User: The target is a MarR family transcriptional regulator from Bradyrhizobium: MPPVGYKTLLSDETVQAAKALRLALEPFVKENPTIPVSYIISFLAVAEKEGMPVSTYANEVGIVKAVMTRHLLDLGERDRRGNEGMKLVERKQDRQDLRIIRTFISEKGAALMSKVRHAWENGVRMASVNDVNCMGQQLSWRAEKLND

The starting minibinder is: NEEKERILRQLYNNLRRLYRALAILEKARESGKNPEEVEREIAMTRRMIRLTIELIVEIKREMAEEAEEEAEEQQ

The two are predicted to dock like this:
Amino acid sequence: MPPVGYKTLLSDETVQAAKALRLALEPFVKENPTIPVSYIISFLAVAEKEGMPVSTYANEVGIVKAVMTRHLLDLGERDRRGNEGMKLVERKQDRQDLRIIRTFISEKGAALMSKVRHAWENGVRMASVNDVNCMGQQLSWRAEKLND
Amino acid sequence: NEEKERILRQLYNNLRRLYRALAILEKARESGKNPEEVEREIAMTRRMIRLTIELIVEIKREMAEEAEEEAEEQQ
């Protein structure tokens, strides 16, 4: 409930969307409590199109190739410093041009994405639940009015 | 889980509300007053009943699948 005496700007639908998004992001935060949003966006770009070169993901997200390369290394087996990465993606050399690195979702990344999908789907369904309950109240009032 | 059970209770309450509204509208139809509006309200109410039922069925299916998965993990 909002504090007494204050106006709030967000509709119930928008508040529900914020909750759905926050819960969908929790698996990333549990993996790395300080994960940058740019890393989440880069991971999702890979999930949309597995097996593409780094330049494809950089163009999709709108960042320079060098930055995307850094993100994909940190998301993978070992970060650019050689320390353990997040292991959410796997980088593989192209079979015909070994200079091309293609990125895939790892088993761990797939499990994480499954949790994200279920949390997101639950949030979207909650908006539908709220809509049908709200409309049901409206239809009930209108029916009573017509009977008058 | 408890959140889904709470959501189901809300949907069943809404379904009960919608069926009551439908009964009221069917009586209004017998009176012949405002026939076009009454028919529109009946159609909207039936559509919302269908949507509410579809949500209930979906949530119950998910709860059954989660219970089955938990039982398999404990074997």

Where do they meet?

Model: The binder's two helices lie along a helical stretch of the target. Binder L11 and L55 meet target V129, L18 and M48 meet target L139, and E62 and E41 form salt bridges with target R125 and R142. Below, residues numbered above 100 are the target's, as is L23; the rest are the binder's. All structures and binding effects here, however plausible, are computed rather than measured.

User: The first round tries K4L, E58D and E62A. Would you keep this variant or drop it?

Model: Either way; predicted binding hardly shifts. K4L removes a positive charge near target R125, and D58 gains a salt bridge to that arginine as E62A gives one up. The changes may offset each other. The starting design remains the parent sequence.

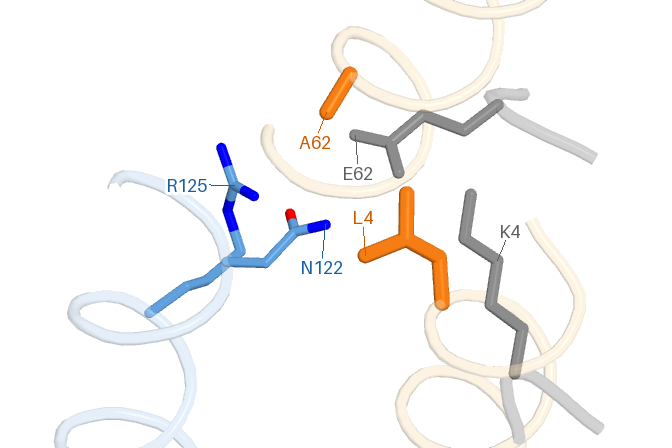
K4L and E62A beside target N122 and R125, with old side chains gray, new ones orange and target residues blue. Here and below, any dashes link polar atoms that lie close in one sampled model; the text counts only contacts that most of the models share.

User: Do L55Y, E58L and E62R improve binding?

Model: No, they make predicted binding far worse, and the binder has no reliable placement. Tyrosine may crowd L55's seat against target S128, V129 and V132, while E62R replaces a partner of R125 with a like charge.

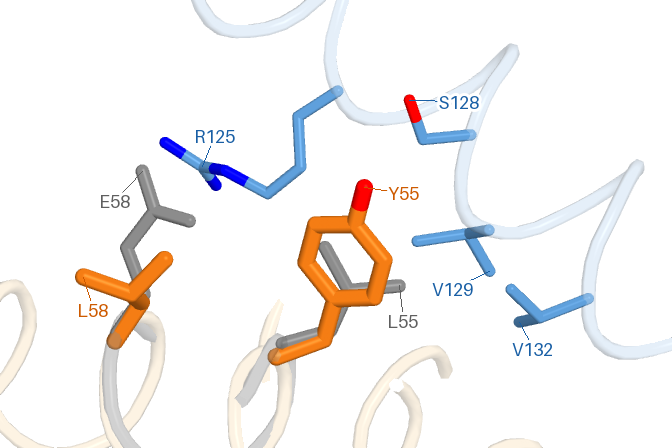
L55Y and E58L overlaid on the parent's pose, near target R125, S128, V129 and V132.

User: I'm deciding whether to order L25F, L51Y and E58Q. Is that better or worse than the parent sequence?

Model: Neither; it is predicted to be about the same. F25 reaches beyond target A143 to R142 and L146, but E37 and E41 lose their contact with L146. Y51 and Q58 stay peripheral.

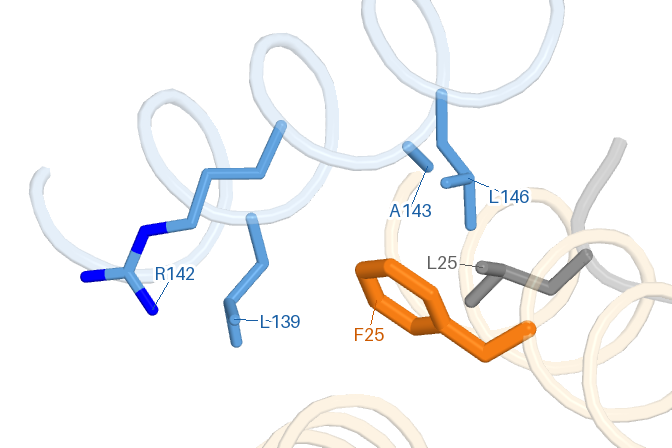
L25F near target L139, R142, A143 and L146.

User: How does L11A, N14D and E41F compare in affinity?

Model: It falls far short in the prediction, with no dependable pose. L11A shrinks the side chain covering target V129, N14D alters the amide that hydrogen-bonds to V132's backbone, and E41F removes the bridge to R142. Any could be responsible.

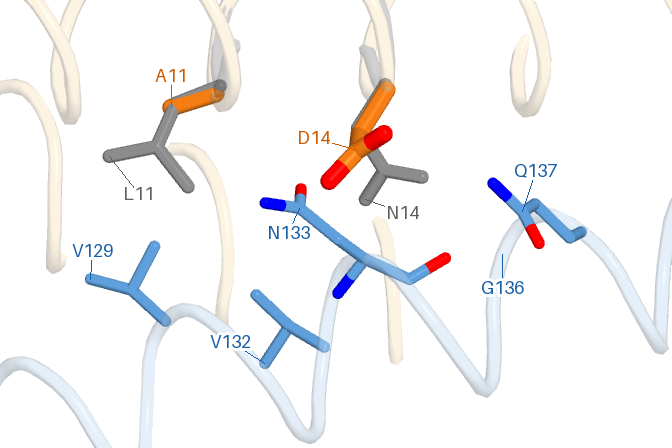
N14D and L11A overlaid on the parent's pose, near target V129, V132 and N133.

User: Would you keep or drop E3M, I7M and E41D?

Model: Keep it; predicted binding improves. E3 only grazes target M126, whereas M3 nestles against L23, N122 and M126. M7 adds R125 to isoleucine's contacts with M126 and V129, and D41 retains the R142 bridge. Flexible, nonpolar methionines plausibly suit this patch, though no edit is isolated. This becomes the parent sequence.

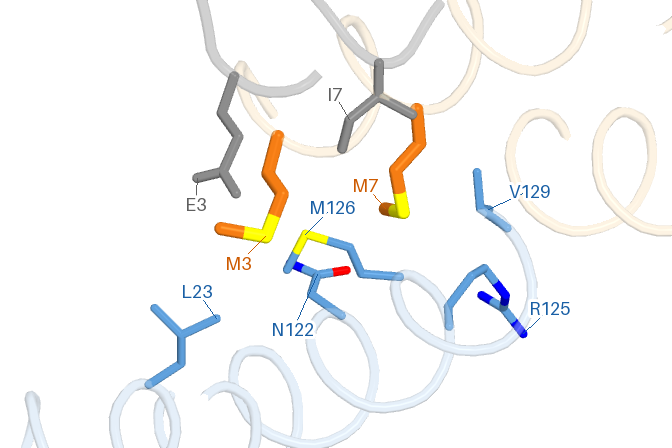
I7M and E3M against target L23, N122, R125, M126 and V129.

User: Do K4I, R17H and I59L improve binding?

Model: No, predicted binding is worse. I4 gains contact with target N122 and L59 stays against R125, but the shorter H17 largely gives up arginine's hold on Q137 and S140. N14's backbone hydrogen bond also disappears, and these losses may outweigh the gain.

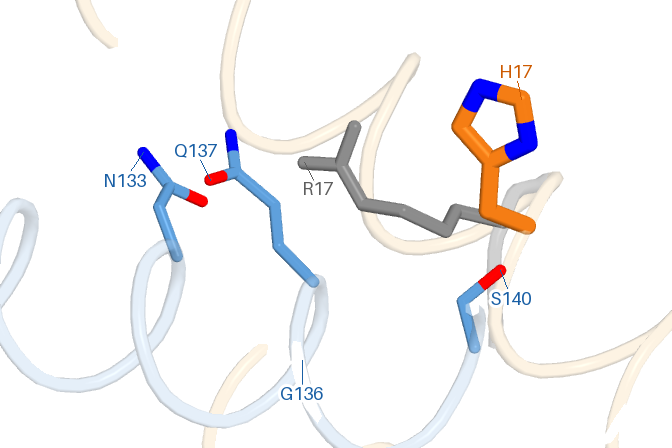
R17H near target N133, G136, Q137 and S140.

User: Should I expect better or worse from M7W, V38Y and E62W?

Model: Worse; predicted binding drops sharply. All three aromatics make contact: W7 around target M126, Y38 with L146, and W62 with E121, N122 and R125. Yet the R125 salt bridge goes, M3 leaves L23, and R17 leaves Q137. The added bulk may disturb the fit.

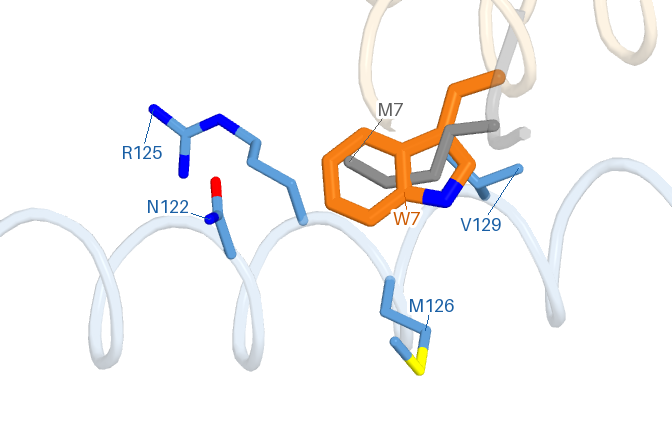
M7W beside target N122, R125, M126 and V129.

User: How does K4L, Q10L and E62D compare with the parent sequence?

Model: Its predicted affinity is a close match. L10 rests on target V129, which glutamine only brushes, D62 preserves the R125 bridge, and L4 makes little contact. The parent stays.

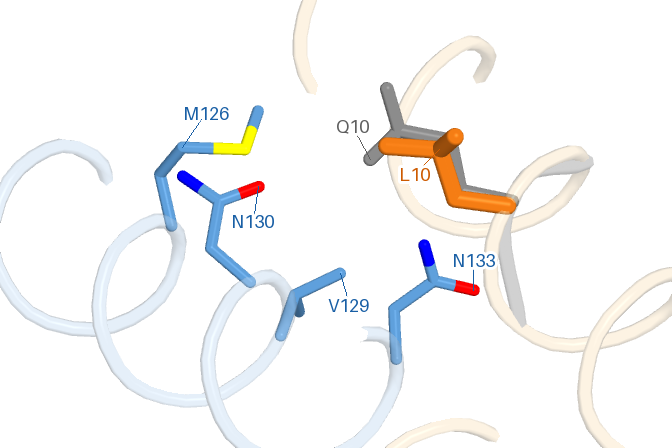
Q10L near target M126, V129, N130 and N133.

User: Keep or drop L11Y, L51G and L55E?

Model: Drop it; predicted binding suffers badly, and the pose is uncertain. Both leucines cover target V129, so a bulky ring and a charge probably fit poorly there. Glycine may also weaken the second helix.

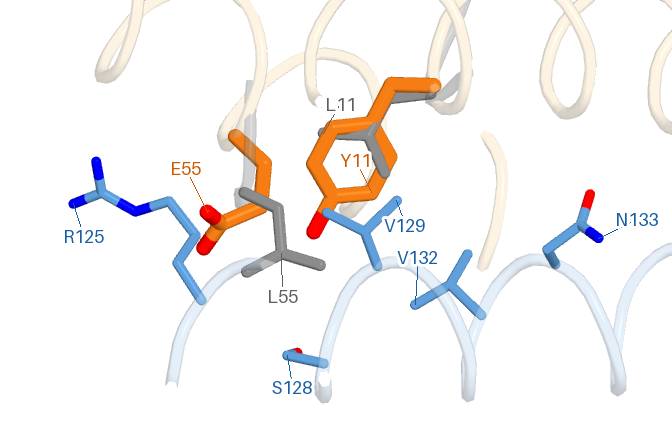
L11Y and L55E overlaid on the parent's pose, near target S128, V129 and V132.

User: Do K4H, L18K and R20Y improve binding?

Model: No, the prediction is far worse, with no trustworthy pose. L18K brings charge to a nonpolar contact with target G136 and L139, and R20Y removes the parent's salt bridge to E144. Both are plausible causes.

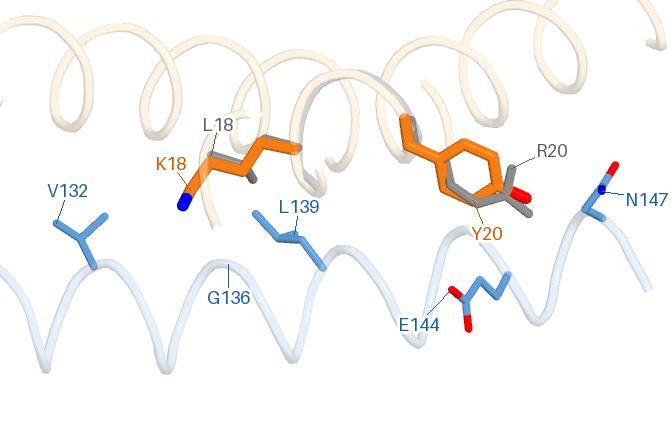
L18K and R20Y overlaid on the parent's pose, near target G136, L139 and E144.

User: If I order N1S, Q10M and I59T, do I get a better or worse binder?

Model: Neither; predicted binding is about level. M10 settles against target M126 and V129, but T59 mostly withdraws from R125 and L55 loses V129. S1 just skims N122.

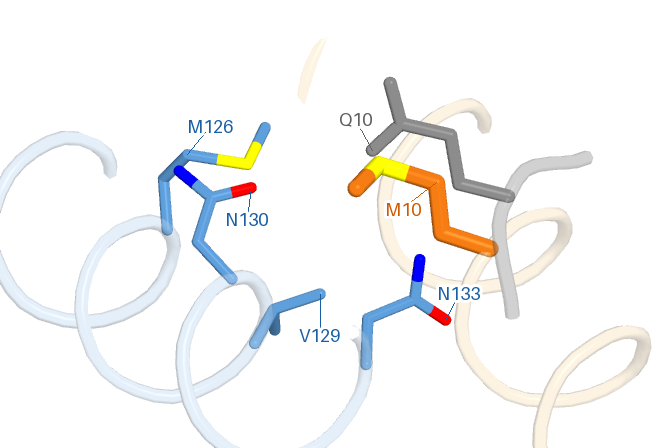
Q10M near target M126, V129, N130 and N133.

User: Where does K4Q, N14F and D41W stand in affinity?

Model: It is predicted to fall far below the parent sequence, without a credible placement. Phenylalanine cannot reproduce N14's hydrogen bond to target V132, and tryptophan cannot form D41's salt bridge to R142.

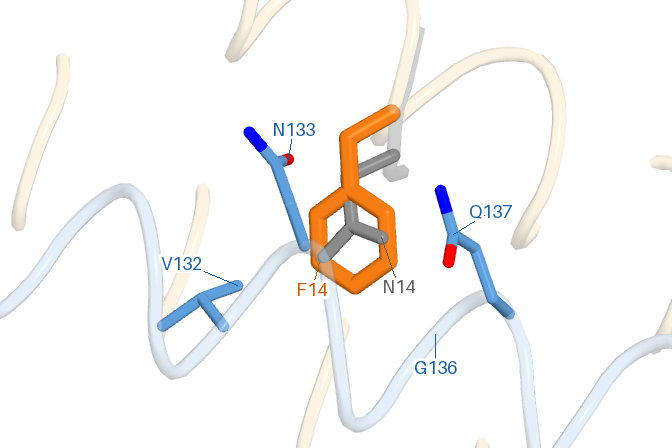
N14F near target V132, N133, G136 and Q137.

User: Would you keep or drop K4L, E58D and E62A on the current parent sequence?

Model: Keep it; predicted binding improves. L4 now leans on target N122, and D58 takes over the R125 bridge from E62. Further along, E65 engages R117 and H118, and E66 hydrogen-bonds to N122. These edits are neutral in the first round, so their value appears to depend on the background of M3, M7 and D41. This is the new parent sequence.

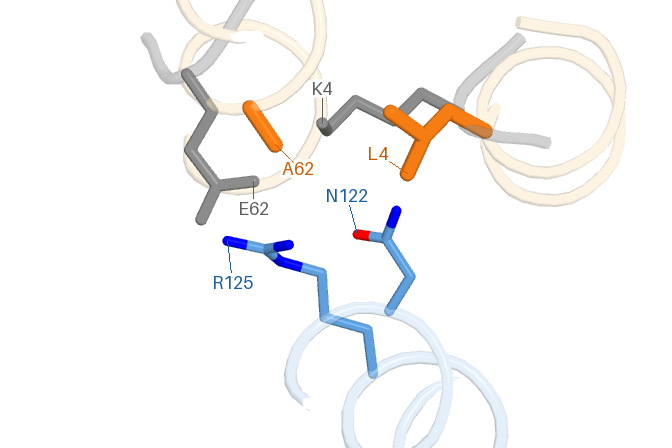
K4L and E62A beside target N122 and R125.

User: Do V38T, E39A and I49M improve binding?

Model: No, they are predicted to be roughly neutral. None of these positions touches the target steadily, before or after.

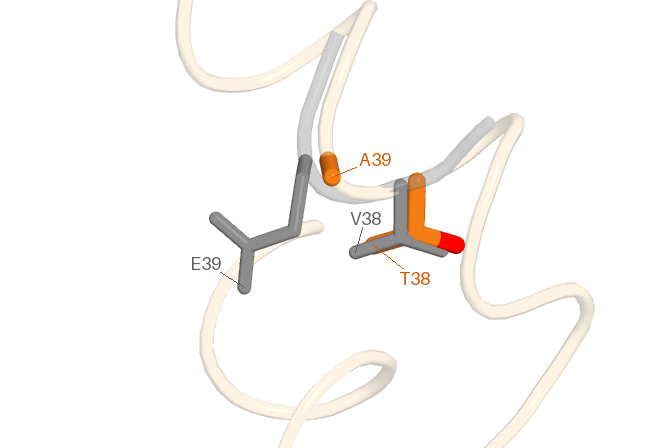
V38T and E39A, with no target residue close enough to draw.

User: Is E54A, I59T and E69D a better or worse order than the parent sequence?

Model: Neither; the prediction is much the same. D69 keeps a hydrogen bond to target H118 and trades the one to S114 for a salt bridge with R117, so either acid seems to serve. Positions 54 and 59 make little or no contact.

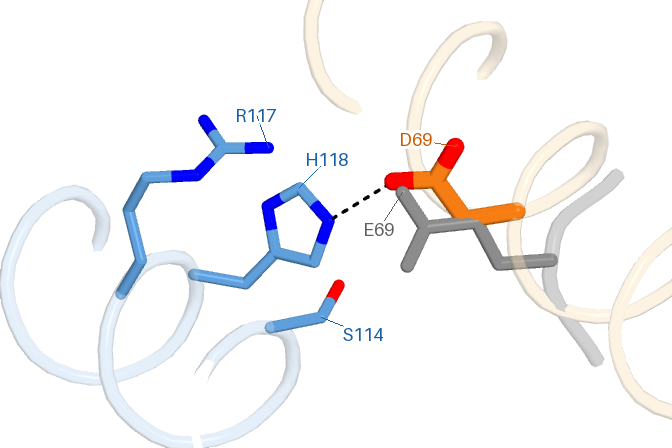
E69D near target S114, R117 and H118.

User: How does R17H, I59M and E73Y compare?

Model: It falls short in predicted affinity. Y73 exchanges a salt bridge with target K115 for contact with A110, A111 and S114, while M59 stays marginal. H17 again pulls back from Q137 and S140, and N14 again loses its hydrogen bond. That repetition casts suspicion on R17H without isolating it.

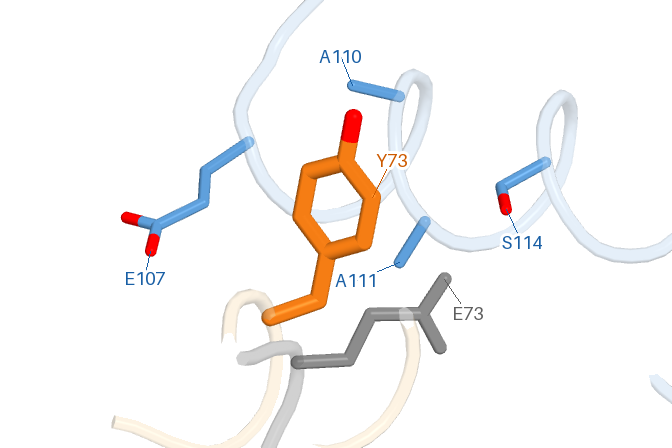
E73Y near target A110, A111 and S114, with the old binder overlaid on the new pose.

User: Keep or drop M3S, N14T and E66S?

Model: Drop it; predicted binding suffers. S3 abandons most of the target patch around L23 and M126, and S66 loses H118 and N122. T14 hydrogen-bonds to N133 instead of V132's backbone, while R17 lets go of Q137 and S140. The shorter side chains seem to lack the reach.

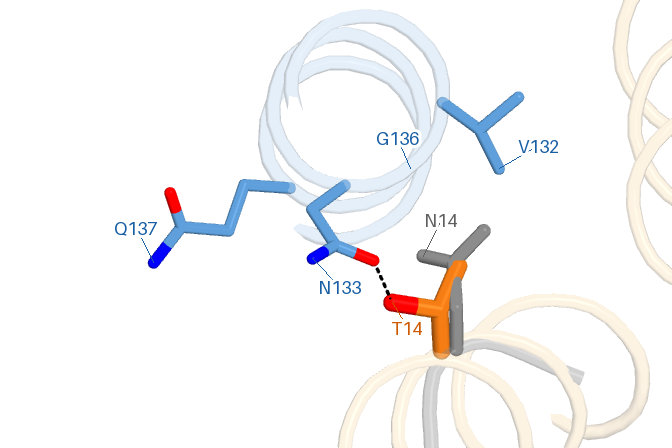
N14T near target V132, N133, G136 and Q137.

User: Do I24T, D41S and E73Q improve binding?

Model: No, the predicted effect is about neutral. T24 keeps isoleucine's contacts with target A143, E144 and N147. Salt bridges to R142, K115 and E144 vanish, perhaps offset by new contacts such as V38 with L146. Those bridges look dispensable here.

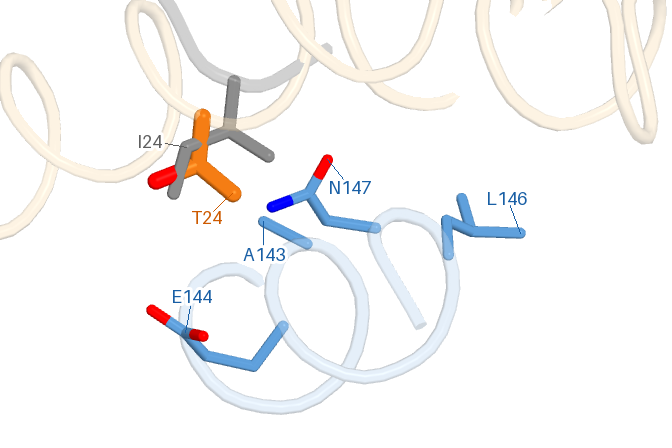
I24T near target A143, E144, L146 and N147.

User: Would M7E, I24S and E73D bind better or worse?

Model: Neither; they are predicted to bind about as well. E7 retains only target V129, S24 makes a backbone hydrogen bond with N147, and D73 loses the K115 bridge. D58's bridge goes too, although L55 and I59 move against R125. The contacts don't fully explain this tolerance.

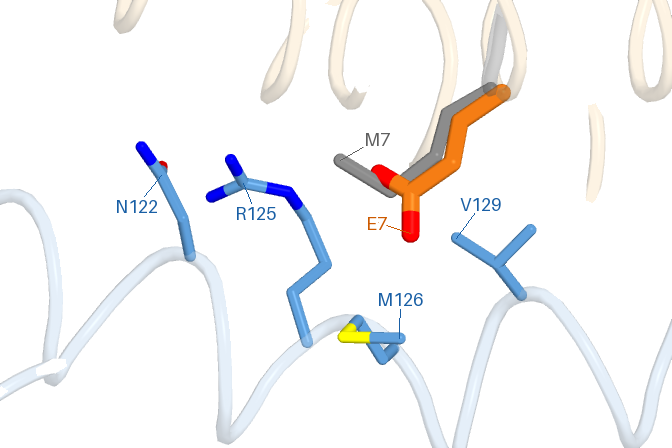
M7E near target N122, R125, M126 and V129.

User: Which design is best overall?

Model: The one carrying E3M, K4L, I7M, E41D, E58D and E62A. It is predicted to bind far better than the start, with a confidently modelled interface: NEMLERMLRQLYNNLRRLYRALAILEKARESGKNPEEVERDIAMTRRMIRLTIELIVDIKRAMAEEAEEEAEEQQ

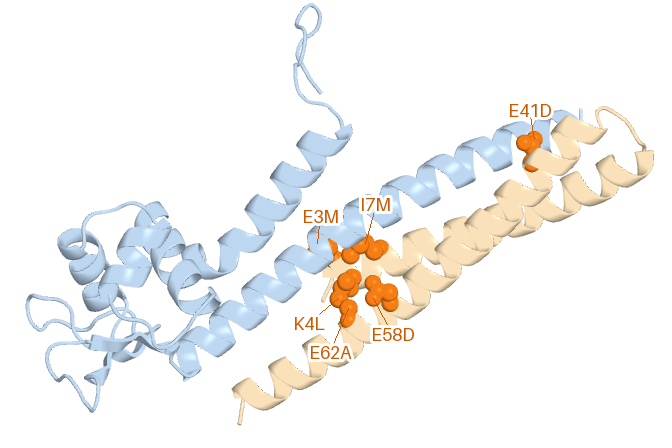
The final complex, with the target pale blue, the binder pale orange and changed side chains as orange spheres.

User: What does this target want from a binder?

Model: The predictions favor a nonpolar core: leucines at binder 11 and 55 over target V129, leucine at 18 by G136, and methionines at 44 and 48 against L139. They favor N14 for its bond to V132's backbone and R17 for its reach to Q137 and S140. Methionines at 3 and 7 with leucine at 4 suit the patch around N122 and M126, though 7 also tolerates glutamate.

Acids fit the rim, with D58 facing R125, D41 facing R142, and E65, E66 and E69 around H118, but individual salt bridges can be spared. Positions 24, 59 and 73 appear forgiving. Since edits always come in groups, blame is tentative, but the predictions argue against charge or aromatic bulk at 11, 18 and 55, replacing N14, histidine at 17, and tryptophans crowding R125.